The target is a GINS subunit domain-containing protein from Thermococcaceae.

Target sequence: MNEVEVSVRFVRDFGEWKAGDTTVLKVDDFRRLYAAGVVEPVGFQRFIEEVAKLTYLEMKNTEPQELPDNFYDKVKLIEEVLTARLLSGDVTALDKLKRFKNHVKKLKMTRLEKIFYRALLRPNSLEIENKLTREERELYKKWSLEIQAFLGGVGNE

Starting binder: MLTEQDLIDNGKDFYRMLHDGEVTPEQVDEAAEELVEAMREERGIEALANTTEEEMDNFIFQHFLSQ

Structure prediction before any mutation:
Amino acid sequence: MNEVEVSVRFVRDFGEWKAGDTTVLKVDDFRRLYAAGVVEPVGFQRFIEEVAKLTYLEMKNTEPQELPDNFYDKVKLIEEVLTARLLSGDVTALDKLKRFKNHVKKLKMTRLEKIFYRALLRPNSLEIENKLTREERELYKKWSLEIQAFLGGVGNE
Amino acid sequence: MLTEQDLIDNGKDFYRMLHDGEVTPEQVDEAAEELVEAMREERGIEALANTTEEEMDNFIFQHFLSQ
């Protein structure tokens, strides 16, 4: 979703903004100004920690948990920033990026298993959909439809 | 009701996940001992009897993520 907003701090003067000023940018503006070296994100470490918590909690529960809005878009932004820091010579970003990707992978795999099972057994459930991100809802609906088509068509002739 | 063993077990699970399993059993045991001692110092172990699972998990998160 292009409506994701990022809290930032200006690291140099830019237009009416002074170095040290903070604001909230839409994702596309953040990407441009970050690539230009004008801003740095605020709160990404807190989100990285939140992902660790969410991964652990997802592994404890049999039902999918509700994730924050625009979750996977924020994940992508974190990966982009950590990658940029690594490429610019910050070698400490390597371990952080590896751990973050591993946590995200574990979270995704755990949720996918739950989504598959529910698309098979409880297709078209609004209760299930309300716990999923938009990307996951699209997958759940598609899988539910394909599974029911197979069960109702192939081999019943 | 939650017990000291519940705190230990869940603390170990989170610690292993946080480090992608790249910790020794000895490191896990030591981390759990430090977690239990922190609970004793801040609230007392008896407080677990009146603690929800969510509250225990938040204590675990605060302990390990503040390091």
């Amino acid at each position: 979703m292009n409506e994701v907003e990022v809290s930032v701090r200006f690291v140099r003067d830019f237009g009416e903004w002074k170095a040290g000023d903070t604001t909230v940018l839409k994702v596309d503006d953040f990407r441009r100004l970050y690539a230009a070296g004008v801003v740095e994100p605020v709160g990404f470490q807190r989100f990285i920690e939140e992902v660790a918590k969410l991964t652990y909690l997802e592994m404890k529960n049999t039902e999918p948990q509700e994730l924050p809005d625009n979750f996977y878009d924020k994940v992508k932004l974190i990966e982009e920033v950590l990658t940029a820091r690594l490429l610019s010579g910050d070698v400490t970003a390597l371990d952080k990026l590896k751990r973050f990707k591993n946590h995200v992978k574990k979270l995704k795999m755990t949720r996918l298993e739950k989504i598959f099972y529910r698309a098979l057994l409880r297709p078209n459930s609004l209760e299930i959909e309300n716990k999923l991100t938009r990307e996951e809802r699209e997958l759940y609906k598609k899988w539910s439809l394909e599974i029911q088509a197979f069960l109702g068509g192939v081999g019943n002739e | 009701m939650l017990t000291e063993q519940d705190l230990i077990d869940n603390g170990k699970d989170f610690y292993r996940m946080l480090h992608d399993g790249e910790v020794t059993p000895e490191q896990v045991d030591e981390a759990a001992e430090e977690l239990v001692e922190a609970m004793r110092e801040e609230r007392g172990i008896e407080a677990l009897a009146n603690t929800t699972e969510e509250e225990m998990d938040n204590f675990i998160f605060q302990h390990f993520l503040s390091q």

Every structure and binding outcome here is computationally predicted, not measured.

Q: Is there any binding benefit from F61E?

A: None. It is a large predicted liability. In the starting binder, our first baseline, Phe61 on helix 4 lies against the target's Lys53, Tyr56 and Leu57. With glutamate, the binder has no reliable placement, probably because a charged group cannot replace the ring's broad nonpolar surface.

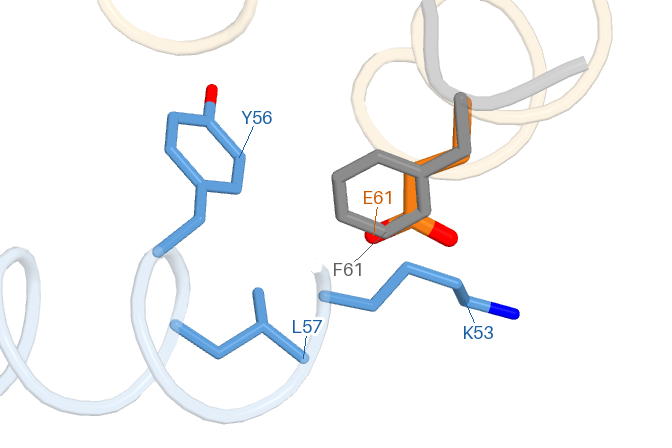
F61E, with the old side chain in gray, the new one in orange, and target residues Lys53, Tyr56 and Leu57 in blue. These views use one predicted model apiece and draw its polar contacts as dashes; the text goes by what most predictions agree on, which may be fewer bonds.

Q: Does the binder bind the target better with D13K/D57E?

A: No, it is predicted to bind worse. On binder helix 4, the longer Glu57 keeps the salt bridge to target Lys60 and also rests against it. Position 13 on helix 1 only grazes target Tyr56 either way, but binder Asn10 loses a backbone hydrogen bond with that tyrosine. Either mutation could have shifted the fit.

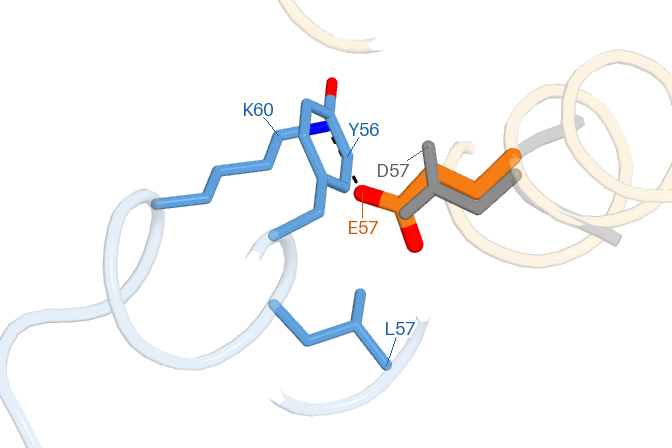
D57E beside target residues Tyr56, Leu57 and Lys60.

Q: Does D13E/D20G reduce the binder's affinity for the target?

A: No, predicted affinity seems steady. Binder Glu13 reaches target Tyr56, which aspartate hardly touches, while glycine at loop position 20 gives up a hydrogen bond and packing with target Asn102. The gain may offset the loss, or both may matter little. The baseline stays.

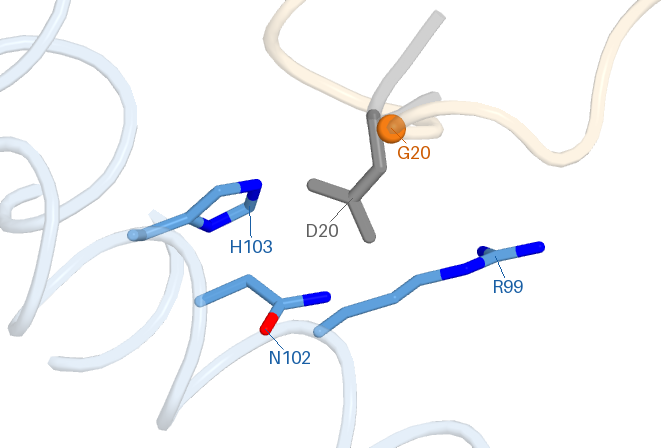
D20G near target residues Arg99, Asn102 and His103.

Q: Does L18Y/T51W bring any binding benefit?

A: Yes, a predicted benefit, and this mutant becomes the baseline. On binder helix 1, Tyr18 keeps leucine's backbone hydrogen bond to target His103 and adds packing against Ala52, Arg99 and His103. Binder Met17 gains a backbone hydrogen bond to target Lys106, and binder Asp57 a hydrogen bond to target Tyr56. Binder loop position 51 makes no lasting contact before or after, so tyrosine is the likelier contributor, though this pair cannot prove it.

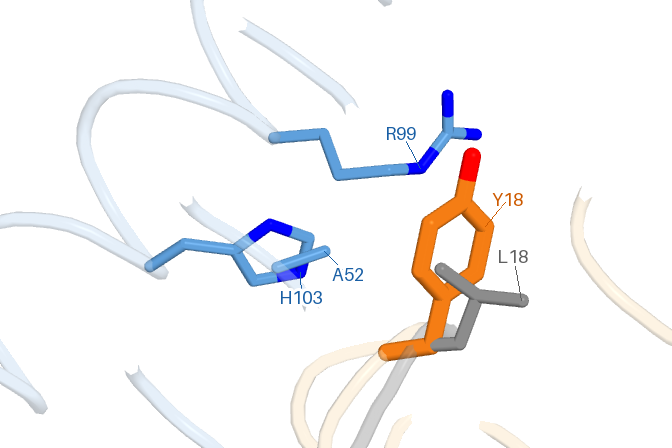
L18Y with target residues Ala52, Arg99 and His103.

Q: Is binding better with F61D/L65T?

A: No, it is predicted to be far worse. On binder helix 4, Phe61 covers target Lys53, Tyr56 and Leu57, while Leu65 meets target Glu49 and Lys53. The mutant finds no dependable binding position, plausibly because smaller, more polar side chains cover this patch poorly.

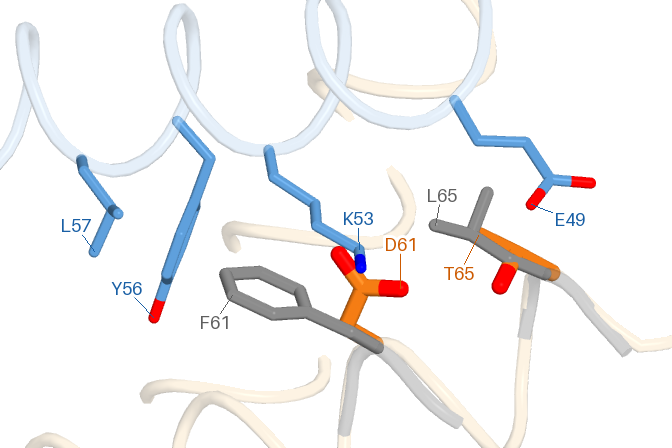
F61D/L65T laid onto the baseline's pose, with target residues Glu49, Lys53, Tyr56 and Leu57.

Q: Does Y18L/A38G lower affinity?

A: Yes, computed affinity seems to decrease. Binder Leu18 retains the backbone hydrogen bond to target His103 but loses the ring's packing. The binder's Met17 and Asp20 lose bonds to target Lys106, and its Asp57 loses one to target Tyr56, although Met17 gains one to His103. Binder position 38 has no stable target contact, but glycine could also loosen helix 2.

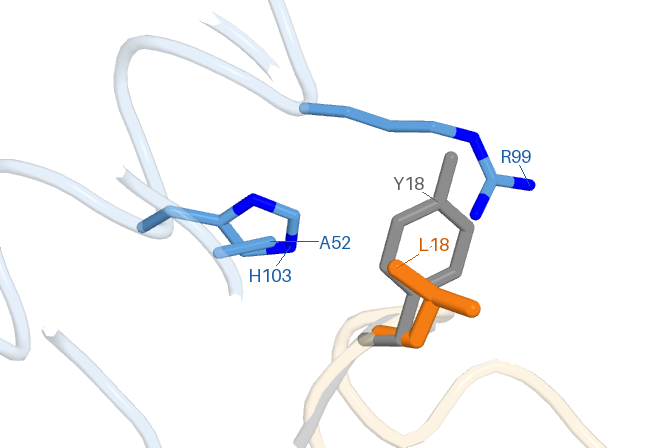
Y18L beside target residues Ala52, Arg99 and His103.

Q: Any binding benefit from F14W?

A: Yes, a predicted benefit. Phe14 on binder helix 1 rests only on target Tyr56, whereas tryptophan also reaches Ala52 and Lys53. Its double ring apparently fills space that phenylalanine leaves open. F14W joins L18Y/T51W in the baseline.

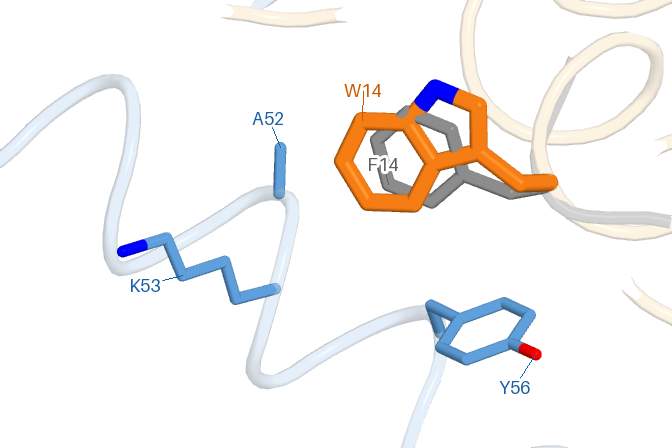
F14W with target residues Ala52, Lys53 and Tyr56.

Q: Does the binder hold the target better with F61M/L65G?

A: No, its modelled hold is far worse. Binder Phe61 and Leu65 together span target Glu49, Lys53, Tyr56 and Leu57, and without them no convincing complex emerges. Methionine is nonpolar but lacks a flat ring, while glycine removes a side chain and tends to weaken helices. Either could be responsible.

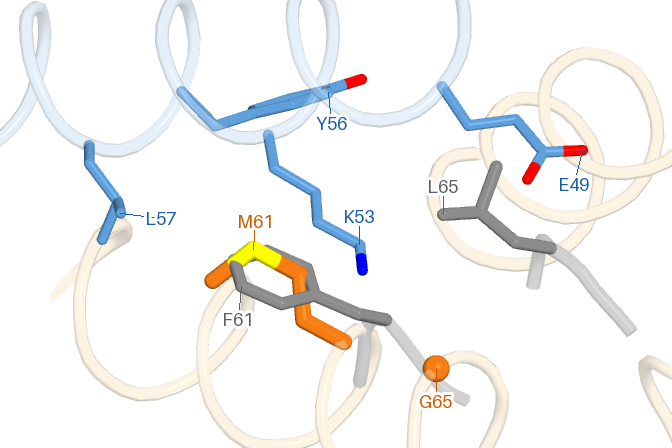
F61M/L65G beside target residues Glu49, Lys53, Tyr56 and Leu57.

Q: Does N10Y/D20A reduce affinity?

A: Yes, predicted affinity falls sharply, and the binder's placement becomes uncertain. Asn10 on binder helix 1 hydrogen-bonds to target Tyr56 and Lys60, while binder Asp20 bonds to target Asn102 and forms a salt bridge with Lys106. Since an earlier mutant tolerates losing Asp20, crowding by Tyr10 is a reasonable but unproven suspect.

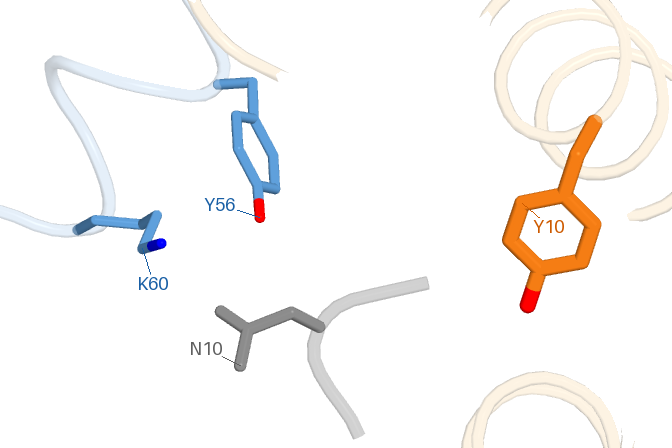
N10Y laid onto the baseline's pose, with target residues Tyr56 and Lys60.

Q: Does binding gain anything from F61W?

A: Nothing. It is a major predicted liability. Binder Trp61 touches the same target residues as phenylalanine: Lys53, Tyr56 and Leu57. Elsewhere, however, binder Met17 loses its packing against target His103, and binder Asp57 its hydrogen bond and packing with target Tyr56. The larger ring may nudge the rest of the interface out of position.

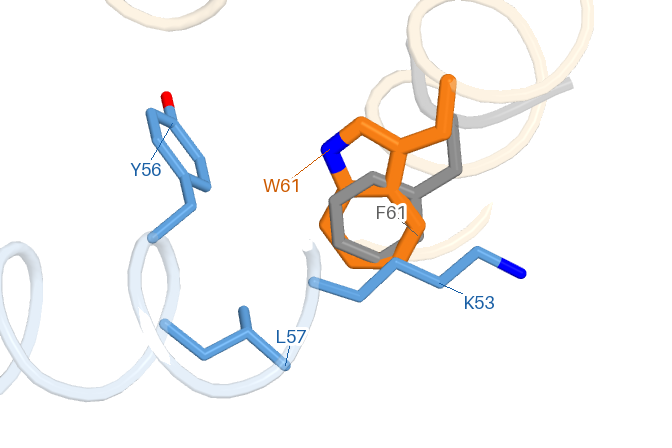
F61W with target residues Lys53, Tyr56 and Leu57.

Q: Does the binder bind better with W14F/Y18L?

A: No, far worse in the prediction. Restoring both original helix 1 residues removes position 14's packing against target Ala52 and Lys53, and position 18's against target Ala52, Arg99 and His103. Binder Asp57 also lets go of target Tyr56. Backbone hydrogen bonds appear at binder positions 10, 17 and 18, but seem a poor substitute for the lost ring surface.

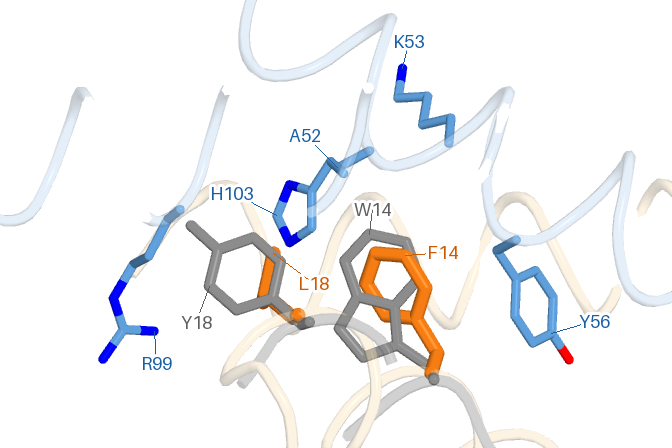
W14F/Y18L among target residues Ala52, Lys53, Tyr56, Arg99 and His103.

Q: Does Y18L alone reduce affinity?

A: Yes, computed affinity drops steeply. Without binder Tyr18 lying against target Ala52, Arg99 and His103, there is no trustworthy bound arrangement. This mutant isolates the tyrosine's importance in the current baseline and supports its role in the earlier L18Y/T51W gain.

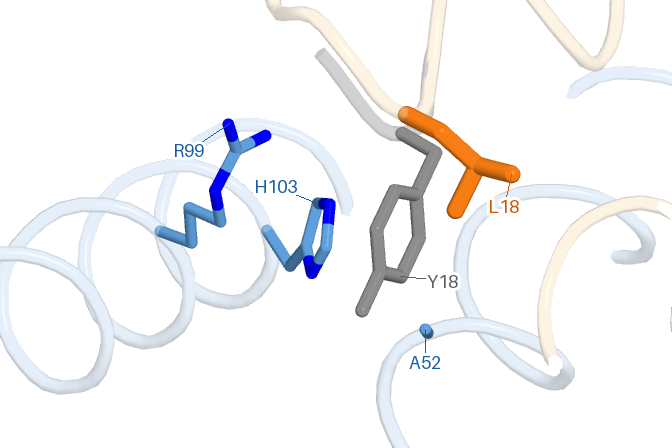
Y18L with target residues Ala52, Arg99 and His103.

Q: Is there any benefit from D20N/E53D?

A: None. The predicted cost is large, and the mutant's contacts cannot be assigned reliably. In the baseline, binder Asp20 pairs with target Lys106, and Glu53 on binder helix 4 with target Lys60. Asparagine removes one charge and aspartate shortens the other's reach, so these modest mutations may disturb both salt bridges at once.

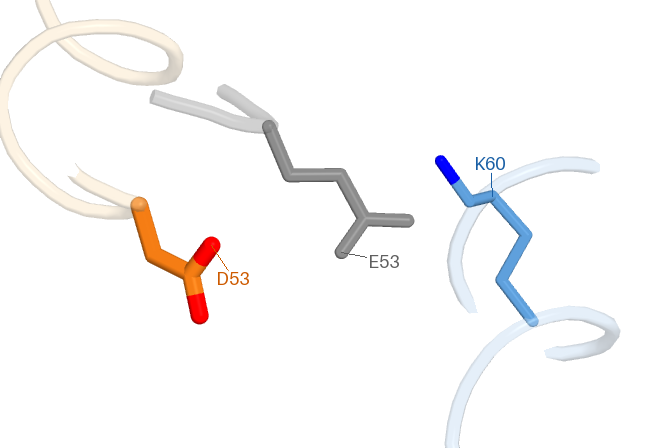
E53D laid onto the baseline's pose, with target residue Lys60.

Q: Does M17L/Y18L make the binder bind better?

A: No, modelled binding is far worse, with no settled pose. Met17 on binder helix 1 nestles among target Ala52, Thr55, Tyr56 and His103, next to binder Tyr18. Branched leucine might fit less well, but Y18L alone is already very costly, so we learn little about M17L.

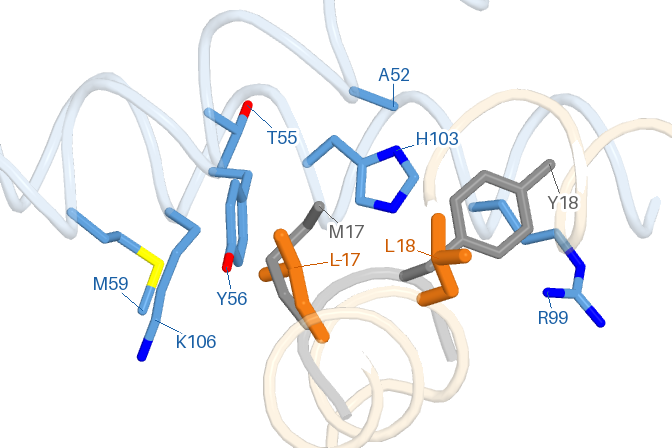
M17L/Y18L among target residues including Ala52, Thr55, Tyr56, Arg99 and His103.

Q: Does N10I/M17I weaken affinity?

A: Yes, predicted affinity decreases greatly, and no clear docking position remains. Isoleucine's side chain cannot make binder Asn10's hydrogen bonds to target Tyr56 and Lys60. At binder position 17, it may be too stiff to follow methionine in among target Ala52, Thr55, Tyr56 and His103. The two effects cannot be separated here.

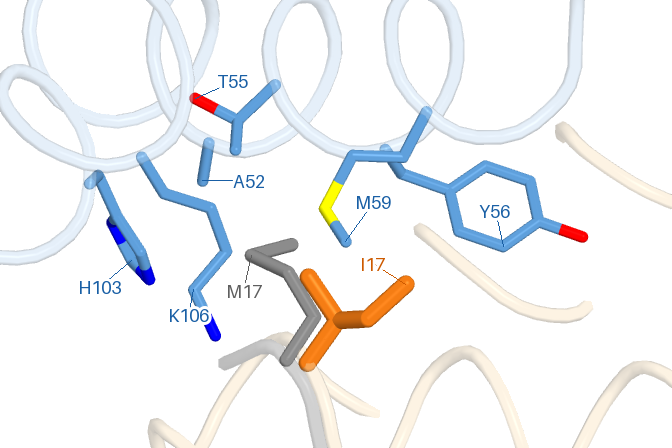
M17I near target residues including Ala52, Thr55, Tyr56 and His103.

Q: Any binding benefit from R43Y?

A: No predicted benefit, and no harm. Neither arginine nor tyrosine at this spot on binder helix 2 makes a persistent target contact, so the ring presumably has nothing to cover. The mutation is not carried forward.

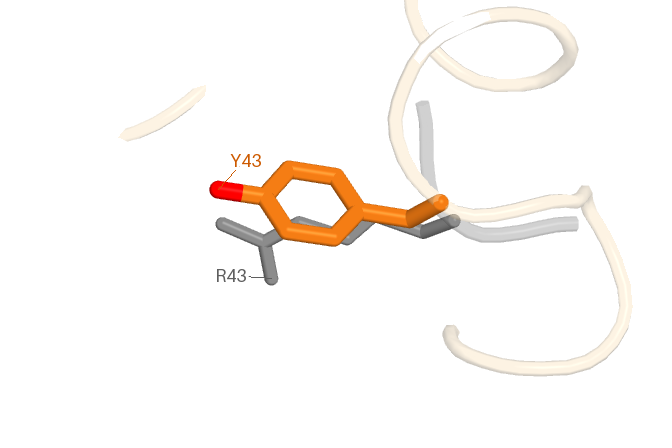
R43Y, with no target residue close enough to be drawn.

Q: Is the target bound better with N10M/D57V?

A: No, binding is expected to be far worse. Binder Asn10 and Asp57 both hydrogen-bond to target Tyr56, and both engage Lys60, the aspartate through a salt bridge. The mutant cannot be placed with confidence, probably because its nonpolar replacements leave those target groups short of partners.

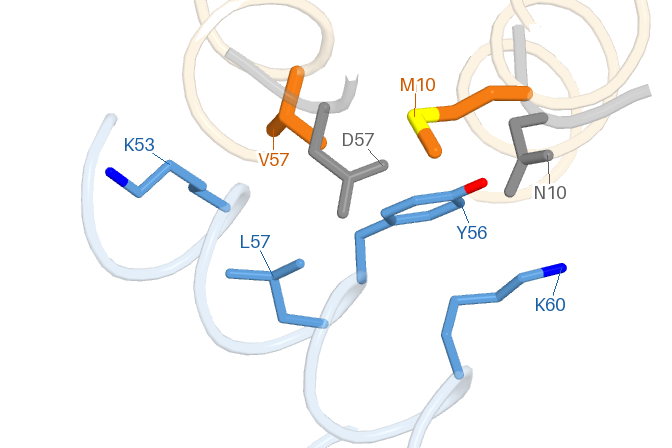
N10M/D57V beside target residues Lys53, Tyr56, Leu57 and Lys60.

Q: Does D20Y/L65R reduce affinity for the target?

A: Yes, computed affinity decreases greatly. Binder Tyr20 trades aspartate's bonds with target Asn102 and Lys106 for packing against Lys98, Arg99 and Asn102. Binder Arg65 trades leucine's packing against target Glu49 and Lys53 for a salt bridge to Glu49, and binder Glu22 gains one to target Lys98. The new contacts do not readily explain the drop, though exposed salt bridges may be worth less than what they replace.

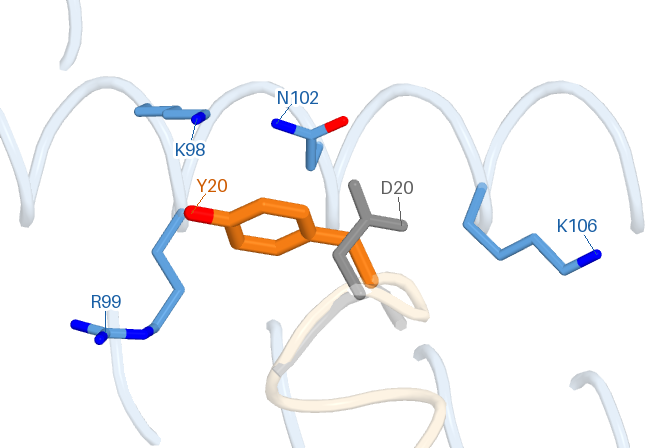
D20Y with target residues Lys98, Arg99, Asn102 and Lys106.

Q: Is there any binding benefit from H19Y/E53S?

A: Yes, a predicted benefit, and both mutations enter the baseline. On binder helix 1, His19 has no consistent contact by this stage, whereas Tyr19 lies against target Arg99. Binder Ser53 replaces the salt bridge to target Lys60 with a hydrogen bond. In the binder's loop, Glu22 gains a salt bridge to target Arg99, and Asp20 leaves target Asn102 to rest against Lys106. The new grip on Arg99 may explain the gain, but neither mutation is tested alone.

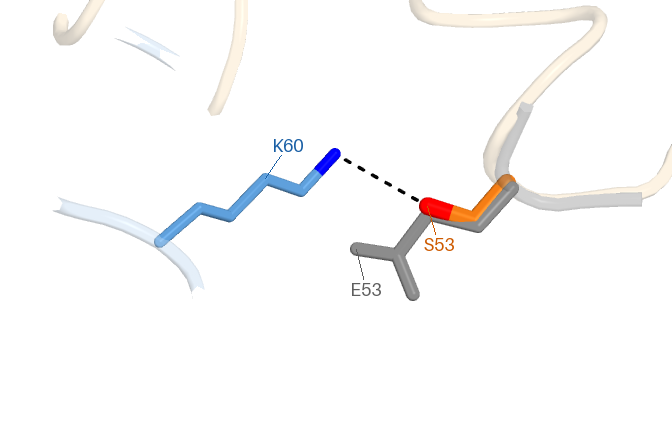
E53S beside target residue Lys60.

The best design overall carries F14W/L18Y/H19Y/T51W/E53S. It is predicted to bind far better than the starting binder, with a confidently modelled interface.

Final binder: MLTEQDLIDNGKDWYRMYYDGEVTPEQVDEAAEELVEAMREERGIEALANWTSEEMDNFIFQHFLSQ

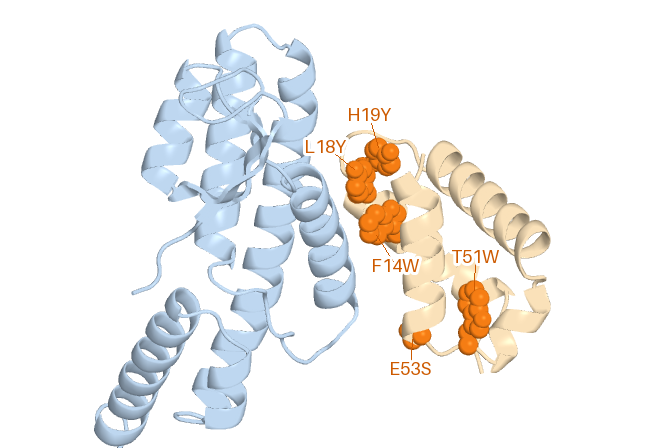
The whole final complex, with the target in pale blue, the binder in pale orange, and side chains that differ from the start as orange spheres.

Against this target, the predictions favor large aromatic side chains on binder helix 1: tryptophan at 14 over target Ala52, Lys53 and Tyr56, and tyrosine at 18 over target Ala52, Arg99 and His103. The binder's flexible Met17 and aromatic Tyr19 add packing, though neither contribution is isolated. On binder helix 4, position 61 favors phenylalanine over both charged glutamate and bulkier tryptophan, and nonpolar Leu65 appears worth keeping beside it.

Around this core, the predictions favor polar partners: the binder's Asn10 and Asp57 for target Tyr56 and Lys60, its Ser53 for Lys60, and its acidic Asp20 and Glu22 for target Lys106 and Arg99. That advice is less certain, since it rests on contacts and paired mutations. The predictions argue against shrinking the side chains at binder positions 14 and 18, replacing Phe61, or making the partners of target Tyr56 and Lys60 nonpolar.